The surface that this binder covers is a stretch of β-strands and flanking loops on a type VII secretion system-associated protein from Saccharopolyspora. Leucine, isoleucine and valine side chains make much of it hydrophobic, while the loops add polar and charged groups.

Target sequence: MRAQARQQPGSKIIVIDPEFDQGQQVPGWGIRGGYPVTANGDIDSDGWHPNPNYRPGPRTLGWPLPDNAVERALELVAAGYAPPRVLHSALASAELHALTDEAGAVIVLGGQNDEPLLACYTSTNRTPDTVRTTALPVQFIAQQAANLDAIVLNPDRTPSLAIRVSDLVGDDREGRKS

Starting minibinder, 65 residues: SPAVTQPFREFMPIVLDFLAKMRAAGGSRRRKREAEAEFDRSLAALRRKYPDEANFRIPGAKGAA

The starting binder laid its first helix across this surface and ran a short strand beside one of the target's. Each trial made a change to the parent, meaning the best design so far. All structures and effects on binding are computed estimates, and none was measured.

With Met12Ile, the binder likely ranked alongside the parent. This first-helix methionine had rested on target Leu109 and Pro155. Isoleucine kept Pro155 and traded Leu109 for target Asp156, apparently an even exchange. The starting design remained the parent.

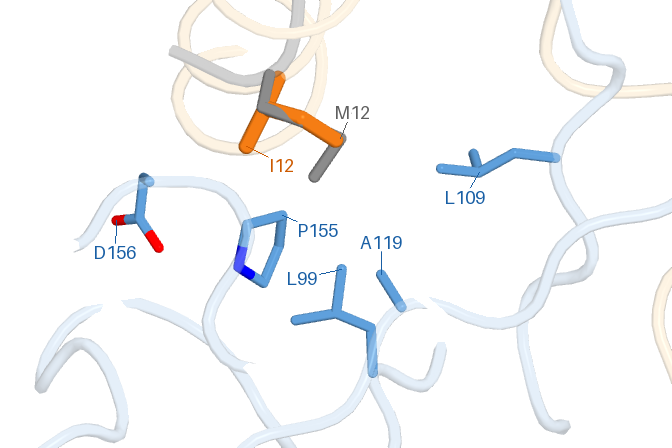
Met12Ile near target Leu109, Pro155 and Asp156, with the old side chain in gray, the new one in orange and target residues in blue. In every panel, a dashed line is a polar contact in that particular model; the text counts only contacts that most of the models share.

Given Glu53Leu, the complex was predicted to be about as stable as before. The loop glutamate had only grazed target Gln112, whereas leucine settled against it. Added hydrophobic contact with a polar side chain seemed to offer little.

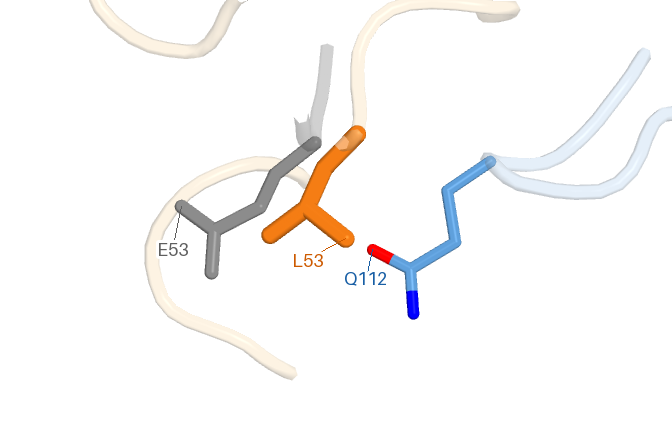
Glu53Leu beside target Gln112.

Met12Leu was modelled as a strongly affinity-reducing change. Leucine held target Pro155 but left Leu109, and the contacts of binder Val4, Phe11 and Phe56 with target Leu161, Leu109 and Gly111, respectively, also disappeared. Isoleucine had left Leu109 without penalty, so the likelier problem was that leucine's shape unsettled the wider interface.

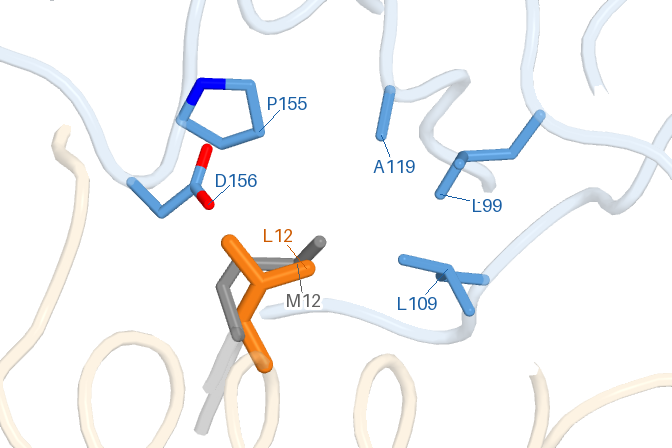
Met12Leu near target Leu109, Pro155 and Asp156.

With Asn55Gln, the binder likely fell far below the parent. The loop asparagine had brushed target Gly110, Gly111 and Gln112, and the longer glutamine brushed only the glycines. Such faint contacts do not explain so large an effect.

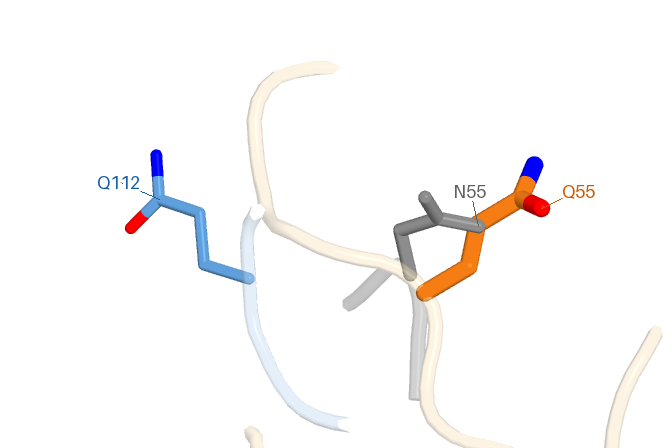
Asn55Gln beside target Gln112.

Once the binder acquired Ala20His, the expected stability of the complex stayed about level. Like alanine, histidine lay against target Thr130, and it added a hydrogen bond to that residue's backbone. Binder Leu16 also reached target Val131, but binder Arg23 lost its hydrogen bonds to the backbone of target Asp129 and Val131. Gains and losses may have cancelled.

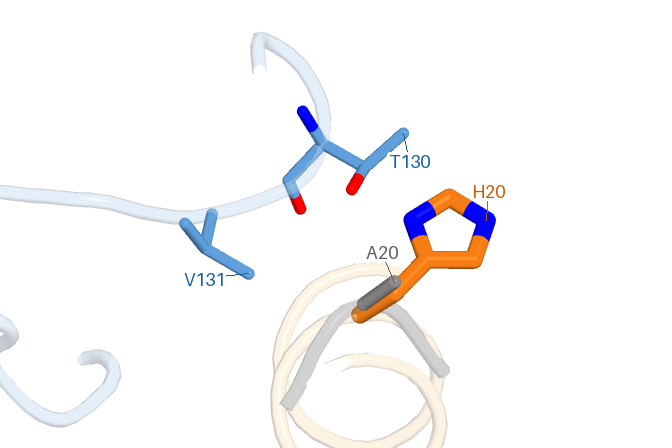
Ala20His near target Thr130 and Val131.

Phe11Tyr was predicted to reduce affinity. The first-helix phenylalanine had leaned on target Leu109, but tyrosine only skimmed Leu109 and Gly110. Binder Phe56 also came away from target Gly111 and Gln112, although binder Pro2 found target Ile163. The added hydroxyl probably kept the ring from seating on the hydrophobic surface.

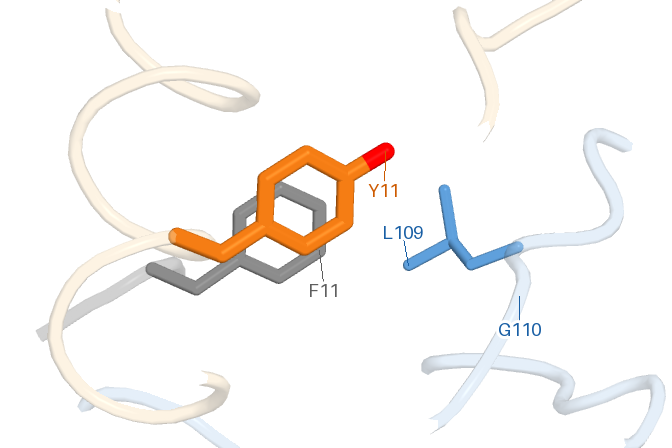
Phe11Tyr beside target Leu109 and Gly110.

With Phe8Tyr, the binder likely ranked far beneath the parent. Also on the first helix, Phe8 had sat among target Leu109, Leu117 and Val152, and tyrosine lost Leu109. Burying a hydroxyl without a hydrogen-bond partner is costly, which may be why this nonpolar site suited it poorly.

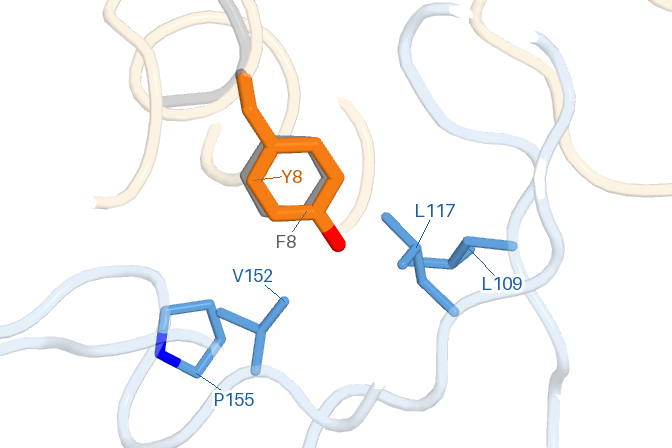
Phe8Tyr among target Leu109, Leu117, Val152 and Pro155.

Given Arg57Phe, the complex was computed to be much less stable. In the binder's strand, arginine had paired backbone to backbone with target Gly110 and formed a salt bridge with target Asp114. Phenylalanine made no lasting contact, the binder shifted, and its Arg23 lost the hydrogen bond to target Asp129. The positive charge probably helped hold the strand in place.

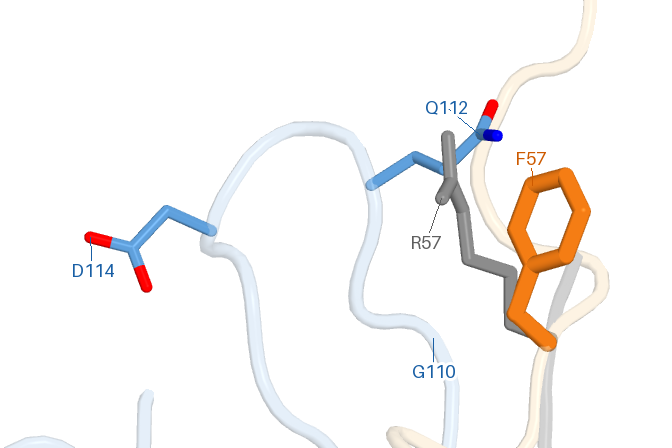
Arg57Phe near target Gly110, Gln112 and Asp114.

Leu19Val was modelled as roughly affinity-neutral. Leucine had covered target Leu99 and Ile107 from the first helix, while the smaller valine touched Ile107 and Val131. Binder Met22 gained contact with target Glu102, and binder Arg23 lost its hydrogen bond to Val131. The site seemed to accept either aliphatic side chain.

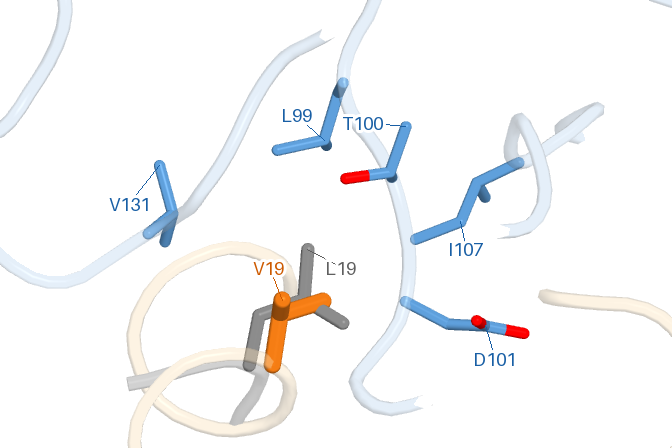
Leu19Val near target Leu99, Ile107 and Val131.

With Val4Ser, the binder likely ranked below the parent. Valine, in the N-terminal loop, had nestled against target Leu161 and Ala162. The small, polar serine found no stable contact, suggesting that this end of the binder needed a hydrophobic anchor.

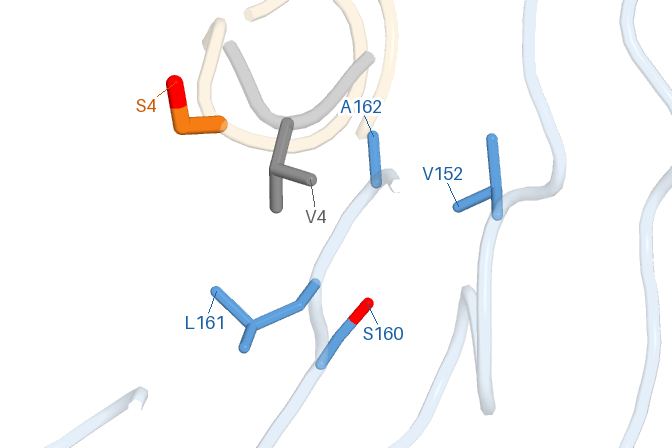
Val4Ser near target Val152, Leu161 and Ala162.

Once the binder acquired Ile58Asn, the complex was expected to be less stable. The strand isoleucine had rested on target Leu109. Asparagine kept no regular contact, and neighbouring binder Arg57 lost its backbone bond to target Gly110. Isoleucine is hydrophobic and favors strand geometry, so it may have supported both packing and pairing.

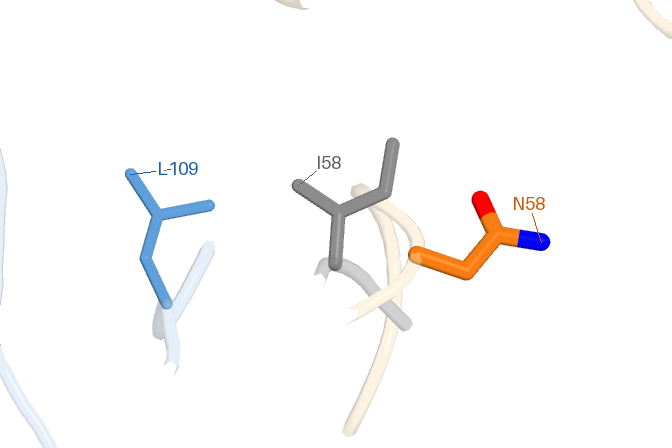
Ile58Asn beside target Leu109.

Leu16Met was predicted to reduce affinity sharply. From the first helix, leucine had fitted among target Leu99, Pro128 and Asp156. With methionine the binder could not be placed reliably, so its new contacts are unknown. A compact, branched side chain may fit here better than a flexible one.

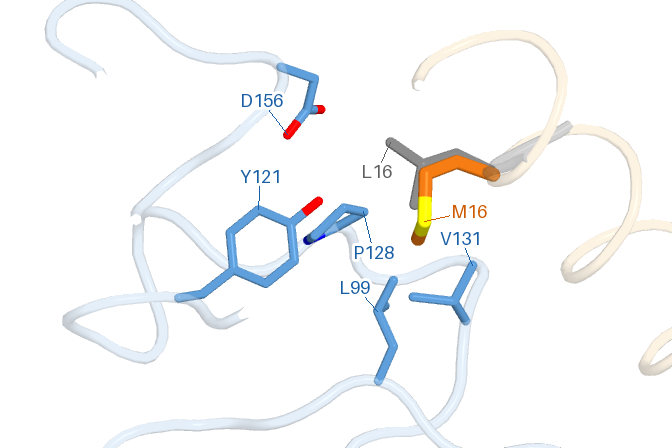
Leu16Met, with the variant overlaid on the parent's pose, near target Leu99, Pro128, Val131 and Asp156.

With Ser1Asn, the binder likely ranked above the parent. The terminal serine had grazed target Ala162 and Arg164, and asparagine instead grazed target Pro84. Elsewhere, binder Pro59 gained contact with target Leu109. These small differences do not clearly explain the result. This variant became the parent.

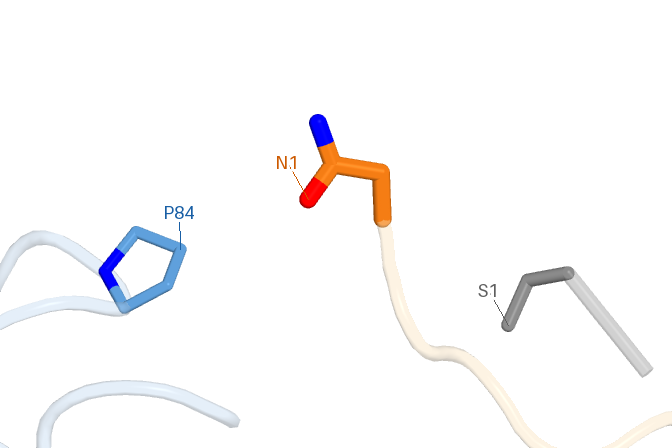
Ser1Asn near target Pro84, with the old binder overlaid on the new pose.

Given Phe56Leu, the complex was predicted to lose stability. The loop phenylalanine had spanned target Gly111 and Gln112, but leucine covered only Gly111. Binder Phe8 gained target Pro155 and binder Asn55 bonded to the Gln112 backbone, while binder Arg23 and Pro59 lost their packing against target Val131 and Val108, respectively. A flat ring probably covered this stretch better.

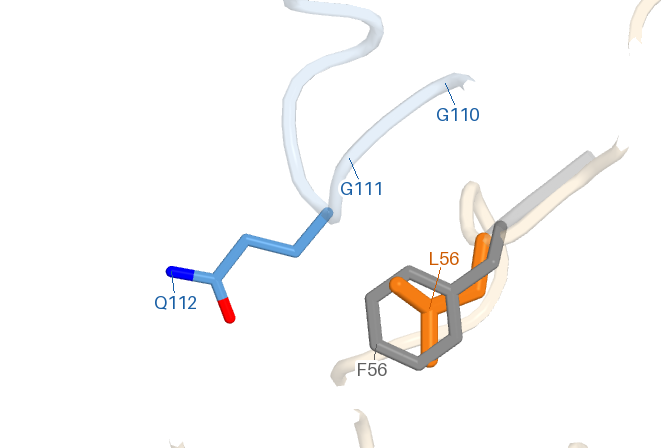
Phe56Leu beside target Gly110, Gly111 and Gln112.

Phe8Tyr, now made on the parent carrying Asn1, was modelled as strongly affinity-reducing. The binder moved, and the ring left target Leu109, Leu117 and Val152 for target Pro66 and Arg72. Binder Phe11 and Val15 lost Leu109, and binder Val4 lost target Ser160. Again the hydroxyl appeared unsuited to the original hydrophobic site.

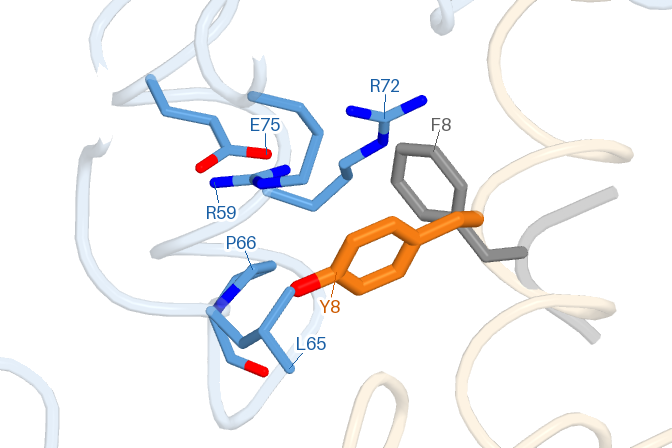
Phe8Tyr near target Pro66 and Arg72, with the old binder overlaid on the new pose.

With Pro59Lys, the binder likely outranked the parent. Proline had touched target Val108 and Leu109, but it has no backbone NH to donate to a neighbouring strand. Lysine paired with the Val108 backbone, lay along target Val108, Leu109, Gly110 and Pro116, and met target Asp114 with a salt bridge and a hydrogen bond to its backbone.

Further along, binder Gly60 and Lys62 paired with target Val108 and Val106, respectively, and binder Ala61 touched target Ala105, though binder Phe8 lost Leu109. Both the longer pairing and the new charge may have contributed. The parent now carried Ser1Asn/Pro59Lys.

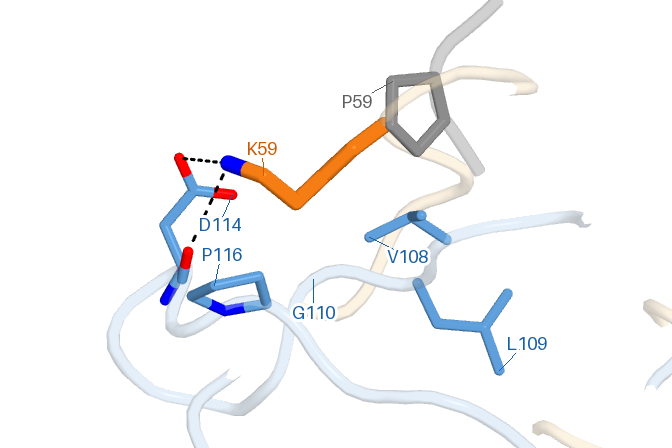
Pro59Lys near target Val108, Leu109, Asp114 and Pro116.

Once the binder acquired Ala3Val, the complex was expected to be about as stable as before. In the N-terminal loop, alanine had only skimmed target Ala162, whereas valine pressed against it and target Leu117. The extra packing brought no evident benefit, and the change was not kept.

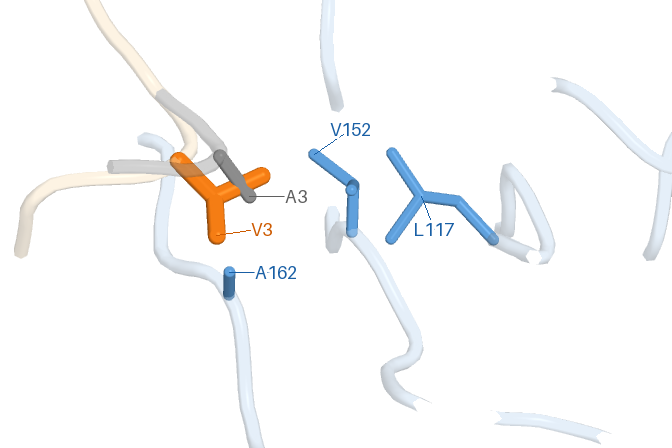
Ala3Val near target Leu117, Val152 and Ala162.

The best design overall carried Ser1Asn/Pro59Lys. It was predicted to bind far better than the starting design, with a confidently modelled interface.

Final sequence: NPAVTQPFREFMPIVLDFLAKMRAAGGSRRRKREAEAEFDRSLAALRRKYPDEANFRIKGAKGAA

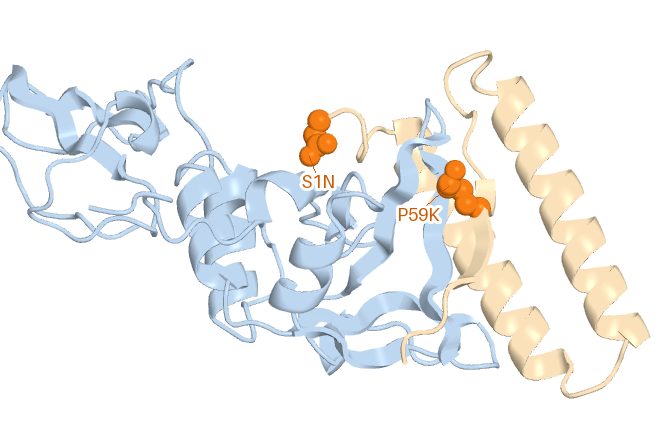
The final complex, with the target in pale blue, the binder in pale orange and the side chains that differ from the start as orange spheres.

Against this target, the predictions favor a hydrophobic helix face beside a well-paired strand. On the binder's helix, they favor phenylalanine at 8 and 11 for the patch around target Leu109, Leu117 and Val152, methionine or isoleucine at 12, leucine at 16, and leucine or valine at 19. In the loops, they favor Val4 against target Leu161 and Ala162, Phe56 over target Gly111 and Gln112, and, for unclear reasons, asparagine at 1 and 55.

On the binder's strand, they favor positive side chains at 57 and 59 facing target Asp114, isoleucine between them, and a backbone free to pair with the target from Val106 to Gly110. Extra contact at binder positions 3, 20 and 53 made little predicted difference. The choices to avoid, by these predictions, are tyrosine at 8 or 11, polar replacements at 4 or 58, phenylalanine at 57 and proline at 59. Even the mild-looking Met12Leu, Leu16Met, Asn55Gln and Phe56Leu were disfavored, so similar chemistry did not guarantee a similar fit.